# A minibinder against the monooxygenase YdhR

The starting design is a helical minibinder of 92 residues, set against the monooxygenase YdhR from Pseudomonadota. All structures and binding changes described here come from computational prediction, not from laboratory measurement.

Target sequence: MTFALLQVDFPFSGPWGQGLEGISHDLAADIASEPGLRWKIWTECQDQRVAGGLYLFESHAFAEKYLLKHSKRLADFGVQDLRAIIFDVNDALTAMTRGPI

Starting design: SKEDKKMMKEVYKLVKDAVEKGVPAKELAEYIMKDPKLYENFQKFVFSFGMQIWEEAKRGGGKSKEEKEMNKKVAKFVKEVNKEIRKLEEQQ

Computed backbone of the complex, before any changes:
């Protein structure tokens, strides 16, 4: 298993949807150029007031380096109680369910 | 949006005025907590303003040295106020 999935979420009060898009373009561009990142899925749950992301990295090392940088950045954005887990990816099961690896 | 930009300016002015007058973070937090609309706007402001500061640091320029120094003070104070709000929420 060579891929690592970083799961991040945190309490969030908005902006949501198009509002988040409107302020996040430069951040999204920066993340898109992150070393070792294959993709990010941006996640929001307005009803539960949680935001976050799922990130597929080519290795645990890339994921760990990014998480250190991004957690500091999110703290500067006022994020508190951040949850983050770096998962191994089960390649065979993920492939059977058409996961984008 | 136009409404979001207006909200950002209004909350920024409130916070900047508080910084300039030396208002304690706990006092502003209590003021914010009394007004549900202001509370919601402040929470959106915290993230949006933090993002704006990060973007400006990446691009460099566009703001005067004096404005950048004030925004650093505002950003620090915003974090302090937000922490006081969380403390007040735990008391409820």
């Amino acid at each position: 298993m060579t891929f690592a999935l970083l799961q991040v979420d945190f309490p969030f009060s908005g902006p949501w949807g198009q509002g988040l898009e409107g302020i996040s373009h430069d951040l999204a561009a920066d993340i898109a150029s992150e070393p070792g990142l294959r993709w990010k899925i941006w996640t929001e749950c307005q009803d539960q007031r949680v935001a976050g992301g799922l990130y597929l990295f080519e290795s645990h090392a890339f994921a760990e380096k990014y998480l250190l940088k991004h957690s500091k950045r999110l703290a500067d954005f006022g994020v508190q109680d951040l949850r983050a887990i770096i998962f191994d990816v089960n390649d065979a099961l993920t492939a059977m369910t058409r996961g984008p690896i | 949006s136009k409404e979001d930009k207006k909200m950002m300016k209004e909350v920024y002015k409130l916070v900047k005025d508080a910084v300039e007058k030396g208002v304690p973070a706990k006092e502003l937090a209590e003021y914010i907590m009394k007004d549900p609309k202001l509370y919601e706007n402040f929470q959106k402001f915290v993230f949006s303003f933090g993002m704006q500061i990060w973007e400006e640091a990446k691009r460099g320029g566009g703001k005067s040295k004096e404005e950048k120094e004030m925004n650093k003070k505002v950003a620090k104070f915003v974090k302090e106020v937000n922490k006081e709000i969380r403390k007040l929420e735990e008391q409820q």

The binder rests mainly on its third helix, where Phe47, Met51 and Trp54 cover a hydrophobic patch that includes target Phe12, Ile23, Leu27 and Phe77. Binder Gln43 and Lys44 lie along a target loop at Ser13 and Gly14. Binder Glu40, Lys58, Arg59 and Lys79 form salt bridges with target Arg49, Asp30, Asp26 and Asp76, respectively.

Each design is built on and compared with the reference, meaning the best design so far.

## Trp54Arg

With Trp54Arg, the binder is predicted to end up binding worse. The tryptophan lies against Asp26, Leu27, Asp30, Arg73 and Phe77 on the target's helices. Arginine keeps the Phe77 contact and pairs with Asp30, but brings positive charge near Arg73. Although binder Met51 now reaches target Ile23, the gains apparently cannot replace the broad indole ring.

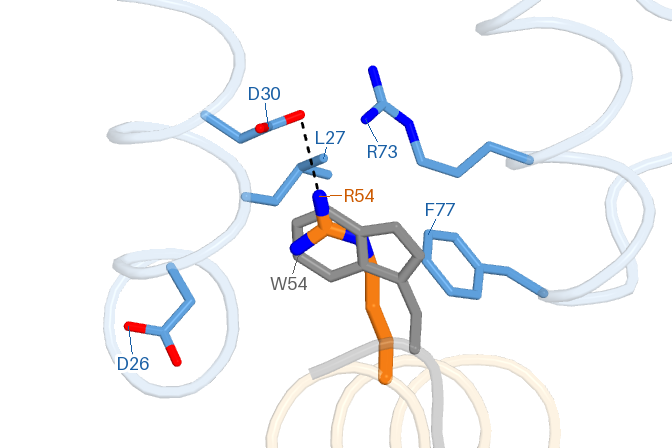
Trp54Arg, with the old side chain in gray, the new in orange, and target Asp26, Leu27, Asp30, Arg73 and Phe77 in blue. Throughout, dashed lines are the polar contacts of just the one model drawn; the text counts only contacts that most of the models share.

## Trp54His and Arg86Gln

Predicted binding after Trp54His and Arg86Gln is far worse than that of the reference. Histidine still meets target Arg73 and Phe77 but loses Asp26, Leu27 and Asp30. On helix 4, Gln86 gains a hydrogen bond to target Gln80. The smaller ring is the likelier cause, though the mutations are not tested separately.

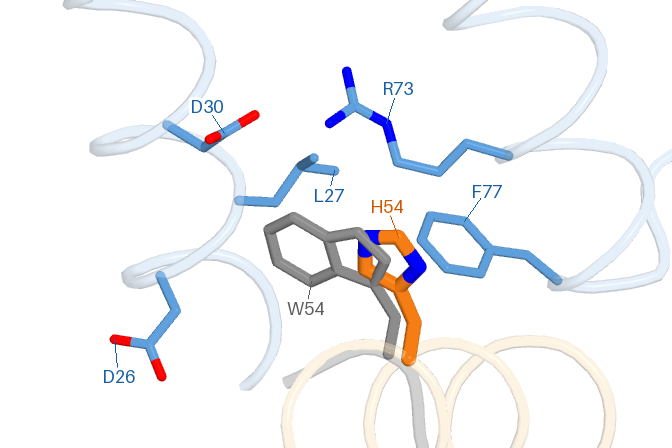
Trp54His beside target Asp26, Leu27, Asp30, Arg73 and Phe77.

## Ser48Tyr

In the model, Ser48Tyr seems not to matter for binding. This helix 3 serine only grazes target Pro15 and Ile23. Tyrosine settles against Ile23, but binder Phe47 loses target Val79, so gain and loss may cancel. Serine stays.

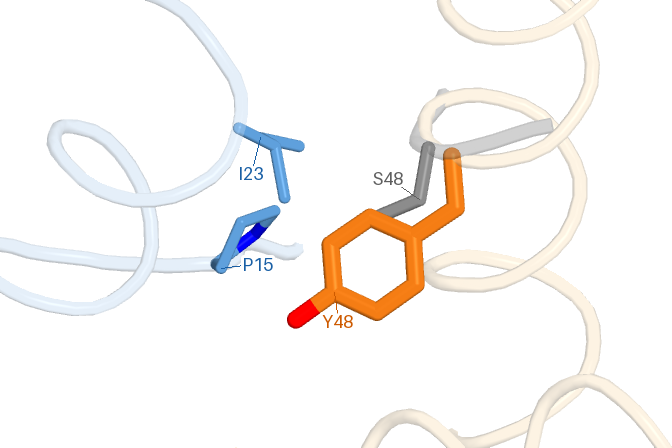
Ser48Tyr near target Pro15 and Ile23.

## Phe47Ile and Met51Glu

The design with Phe47Ile and Met51Glu has far lower predicted affinity than the reference. Originally, Phe47 nestles among target Phe12, Ile23, Phe77 and Val79, while Met51 touches target Ser24, Leu27 and Phe77. The variant cannot be placed reliably, so its contacts are unknown. Shrinking one hydrophobic side chain and charging another plausibly spoils the core of the interface.

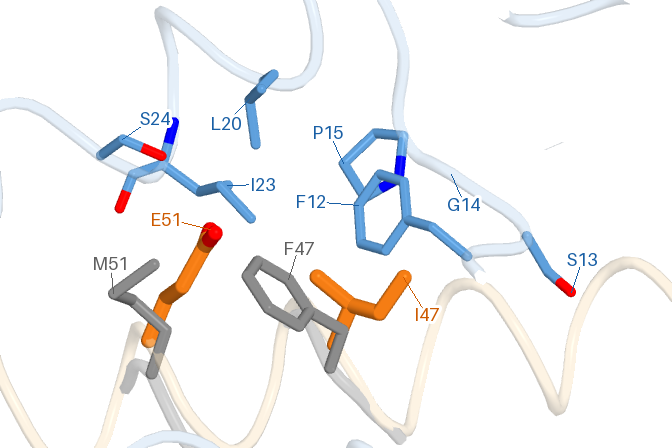
Phe47Ile and Met51Glu laid onto the reference pose, near target Phe12, Leu20, Ile23 and Ser24.

## Phe47Asp and Trp54Tyr

Under Phe47Asp and Trp54Tyr, computed affinity moves sharply downward. No dependable bound structure emerges. Aspartate would have to shed water to sit in the nonpolar site of Phe47, and tyrosine offers less ring surface than tryptophan, so either could contribute.

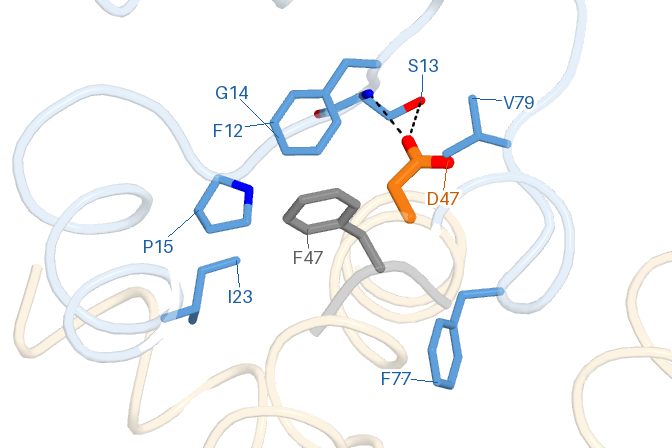
Phe47Asp with target Phe12, Ile23, Phe77 and Val79.

## Trp54Asp and Arg59Tyr

Should Trp54Asp and Arg59Tyr be adopted, the target is expected to be held far more weakly. The pair removes both the indole and the salt bridge to target Asp26. The new arrangement is uncertain, but an aspartate near target Asp26 and Asp30 would probably be repelled.

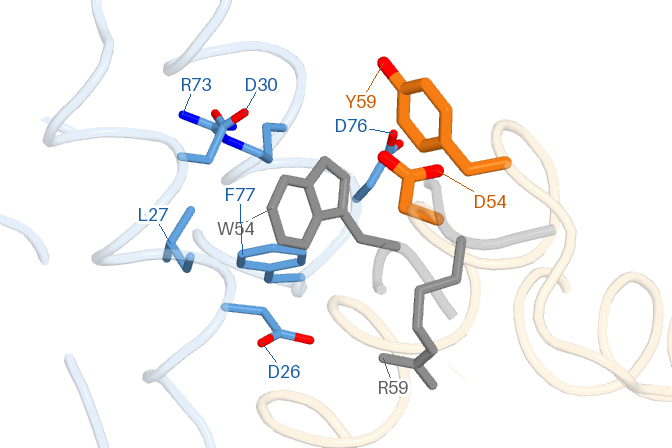
Trp54Asp and Arg59Tyr superposed on the reference pose, near target Asp26, Asp30, Arg73 and Phe77.

## Met51Phe and Lys79Gly

As for Met51Phe with Lys79Gly, the modelled binder ends up binding far worse. Its position on the target is unresolved. A rigid ring may not fit where flexible methionine does, while glycine gives up the salt bridge to target Asp76 and may loosen helix 4.

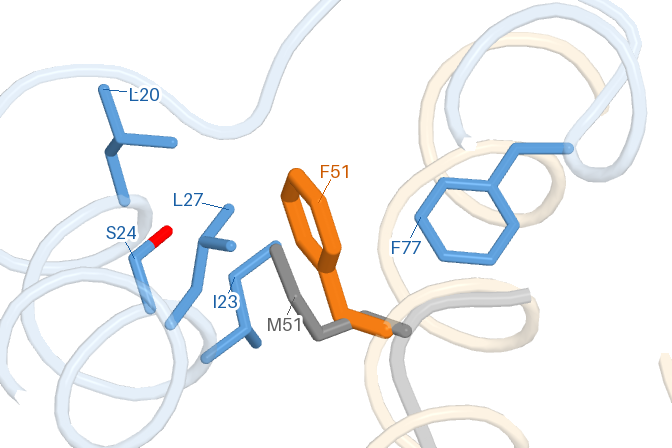
Met51Phe among target Leu20, Ile23, Ser24, Leu27 and Phe77.

## Gln43Ile and Gly50Tyr

Binding after Gln43Ile and Gly50Tyr is predicted to be far worse than that of the reference. In helix 3, Gln43 leans on target Ser13, and Gly50 skims target Asp76 and Phe77. There may be no room for tyrosine there, though without a trustworthy structure this is conjecture. The starting design remains the reference.

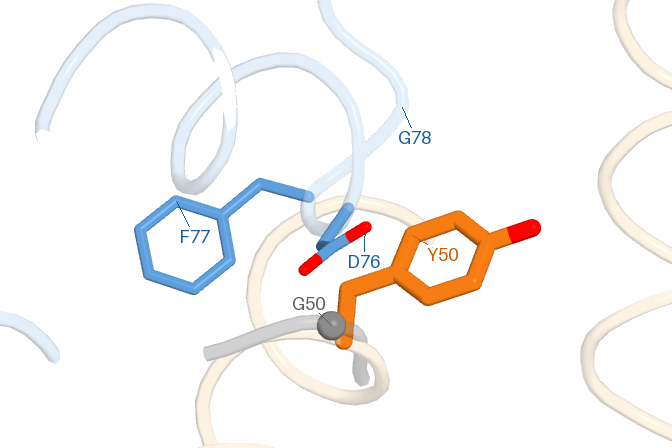
Gly50Tyr facing target Asp76, Phe77 and Gly78.

## Lys44Gln and Arg86Lys

Together, Lys44Gln and Arg86Lys seem to help predicted binding. Glutamine keeps the contact with target Gly14. Where Arg86 only brushes target Gln80, Lys86 lies against it and forms a salt bridge with target Asp81. That charge pair is a reasonable explanation, but neither mutation is isolated. Both enter the reference.

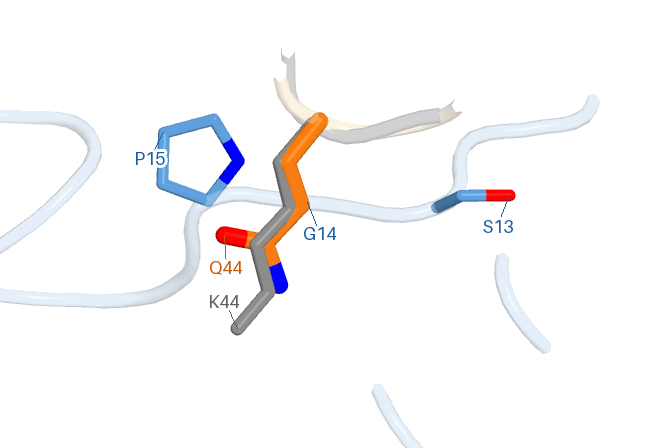
Lys44Gln along target Ser13, Gly14 and Pro15.

## Asp4Phe and Ala75Met

The design carrying Asp4Phe and Ala75Met has higher computed affinity than the reference. Neither original residue makes a lasting target contact. Now Phe4 reaches from helix 1 to target Pro15 and Ile23, and Met75 from helix 4 to target Phe77, presumably burying more of the hydrophobic patch. Both are carried forward.

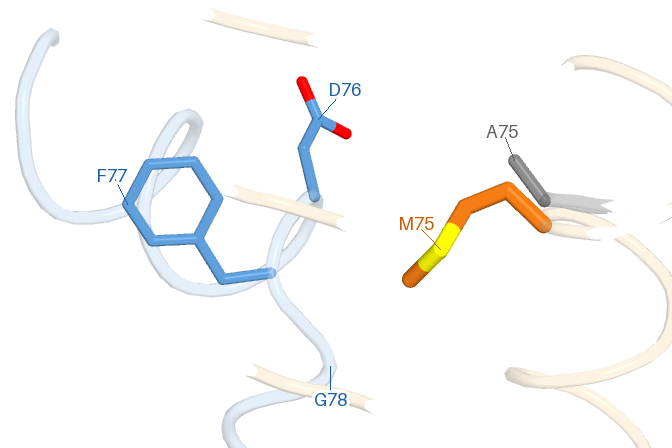
Binder Ala75Met near target Asp76, Phe77 and Gly78.

## Ser48Thr

Under Ser48Thr, predicted affinity moves upward. Threonine sits against target Ile23, which serine hardly reaches. Binder Gln44 also gains a hydrogen bond to the backbone of target Ser13, while binder Asn82 loses one to target Gly78. The added methyl group may fill a small gap without disturbing binder Phe47 as tyrosine appears to. Thr48 joins the reference.

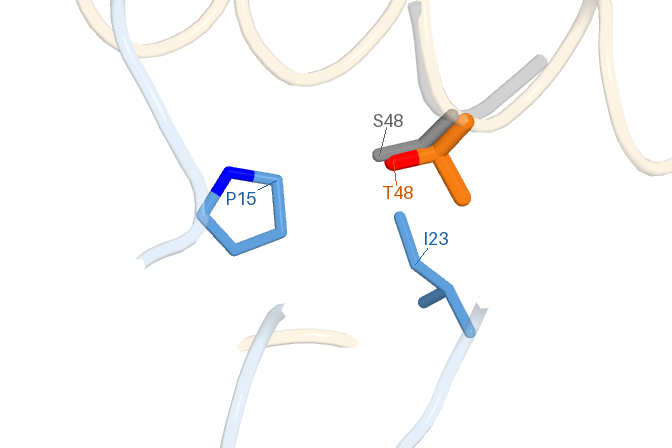
Ser48Thr beside target Pro15 and Ile23.

## Tyr39Gln and Lys58Gln

Should Tyr39Gln and Lys58Gln be adopted, the target is predicted to be held about as tightly. These helix 3 mutations remove a faint contact with target Ser13 and the salt bridge with target Asp30. That bridge may be worth little because water competes for its charges. The reference is unchanged.

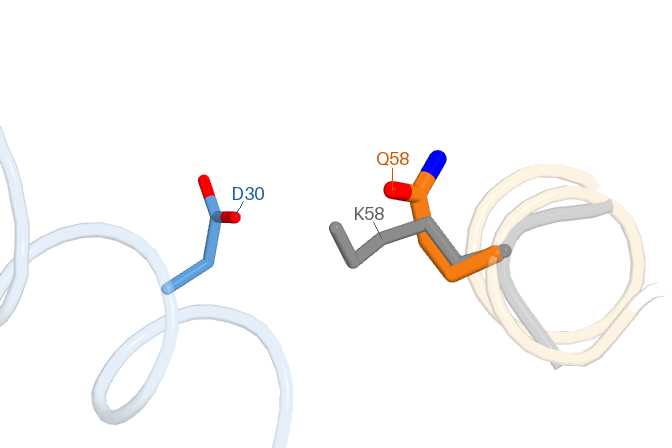
Lys58Gln opposite target Asp30.

## Phe47Val

With Phe47Val, the binder ends up binding worse in the prediction. Valine retains target Phe12 but loses Ile23, Phe77 and Val79, and appears too short to fill the site. Binder Gln44 also loses its hydrogen bond, and a new contact between binder Val46 and target Gly78 does not compensate. Phenylalanine stays.

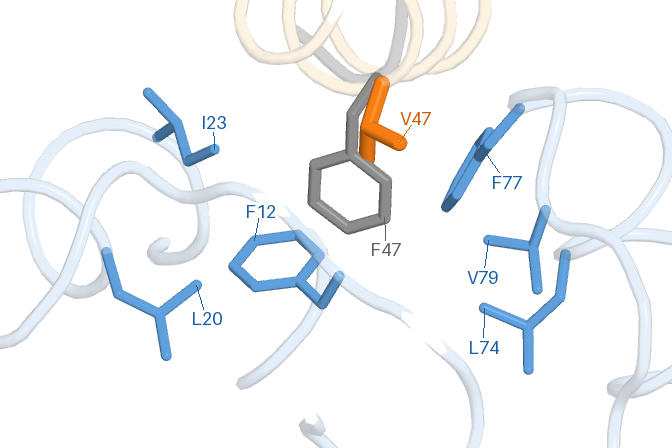
Phe47Val amid target Phe12, Ile23, Phe77 and Val79.

## Gln43Lys and Val78Ala

Computed binding after Gln43Lys and Val78Ala is better than that of the reference. Lysine rests on target Ser13 just as glutamine does, and binder position 78, in helix 4, has no stable target contact either way. These contacts do not explain the gain, although binder Asn82 recovers its hydrogen bond to the backbone of target Gly78. Both mutations are kept.

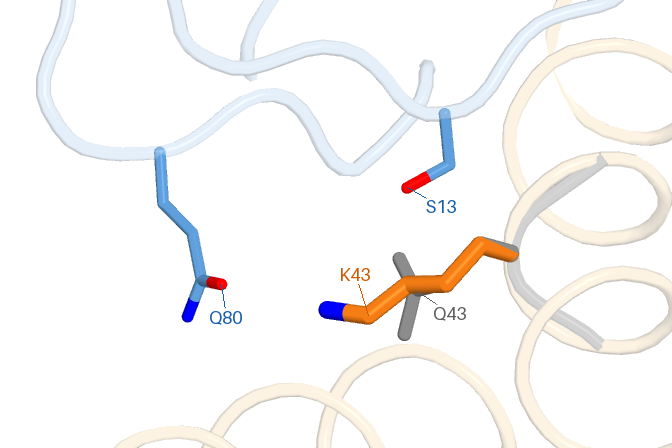
Gln43Lys with target Ser13 and Gln80.

## Glu55Arg and Lys83Glu

Glu55Arg with Lys83Glu seems to make no real difference to modelled binding. On helix 3, arginine turns a like-charge encounter with target Asp26 into a salt bridge. On helix 4, Glu83 gains a hydrogen bond to target Gln80. Both look attractive, but may only repay the cost of displacing water. Neither is kept.

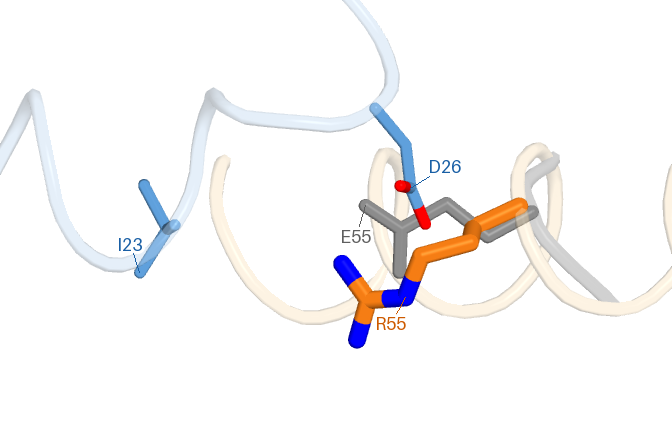
Glu55Arg near target Ile23 and Asp26.

## Trp54Ile

The Trp54Ile design has far lower predicted affinity than the reference. Isoleucine reaches only target Phe77, and binder Met75 loses its own contact with that ring. Hydrophobicity alone is apparently not enough, and the position seems to need tryptophan's breadth.

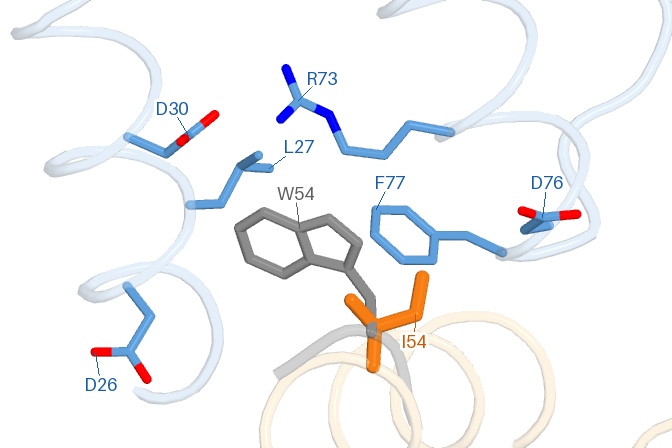
Trp54Ile facing target Asp26, Leu27, Asp30, Arg73 and Phe77.

## Gln44Tyr and Asn82Ser

Under Gln44Tyr and Asn82Ser, expected affinity falls steeply. Tyrosine still lies on target Gly14 and Pro15 but lacks the hydrogen bond to the Ser13 backbone, and the shorter serine loses the bond to target Gly78. Binder Phe4 also leaves target Pro15 and Ile23, and binder Met51 leaves target Leu27, suggesting a wider disturbance. Neither mutation is retained.

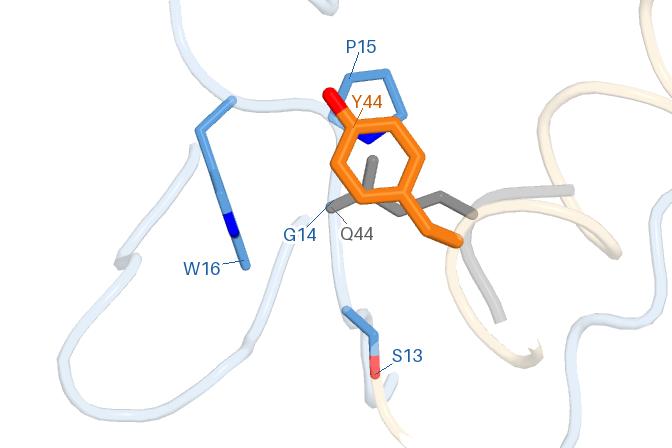
Gln44Tyr beside target Ser13, Gly14, Pro15 and Trp16.

## The final design and what the target wants

The best design overall combines Asp4Phe, Gln43Lys, Lys44Gln, Ser48Thr, Ala75Met, Val78Ala and Arg86Lys, and is predicted to bind far better than the start.

Final sequence: SKEFKKMMKEVYKLVKDAVEKGVPAKELAEYIMKDPKLYENFKQFVFTFGMQIWEEAKRGGGKSKEEKEMNKKVMKFAKEVNKEIKKLEEQQ

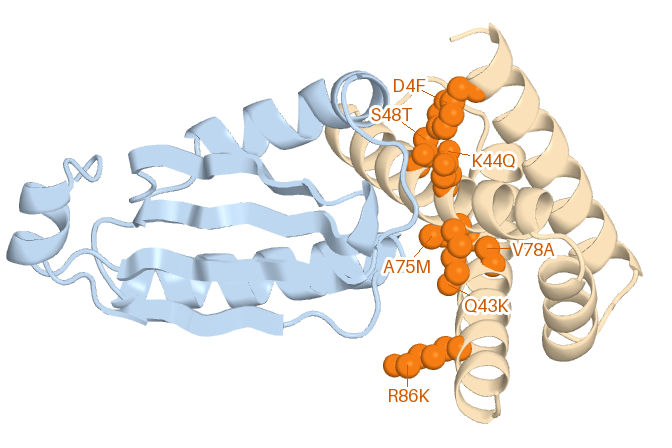
The final complex, with the target in pale blue, the binder in pale orange, and side chains that differ from the start as orange spheres.

The predictions favor a hydrophobic core on binder helix 3, with phenylalanine at 47, tryptophan at 54 and a compact threonine at 48. Methionine seems to suit position 51, though it is only ever changed alongside another residue. Also on paired evidence, they favor extending this surface with binder Phe4 and Met75, toward target Ile23 and Phe77.

Around the core, the favored design uses Gln44 and Asn82 to hydrogen bond with the backbone of target loops, and Lys86 to pair with target Asp81. Salt bridges from binder positions 55 and 58 appear to count for less. The predictions argue against smaller or charged residues at 47 and 54 and, more tentatively, against bulk at 50, a charge or ring at 51, glycine at 79, and giving up the amide side chains at 44 and 82.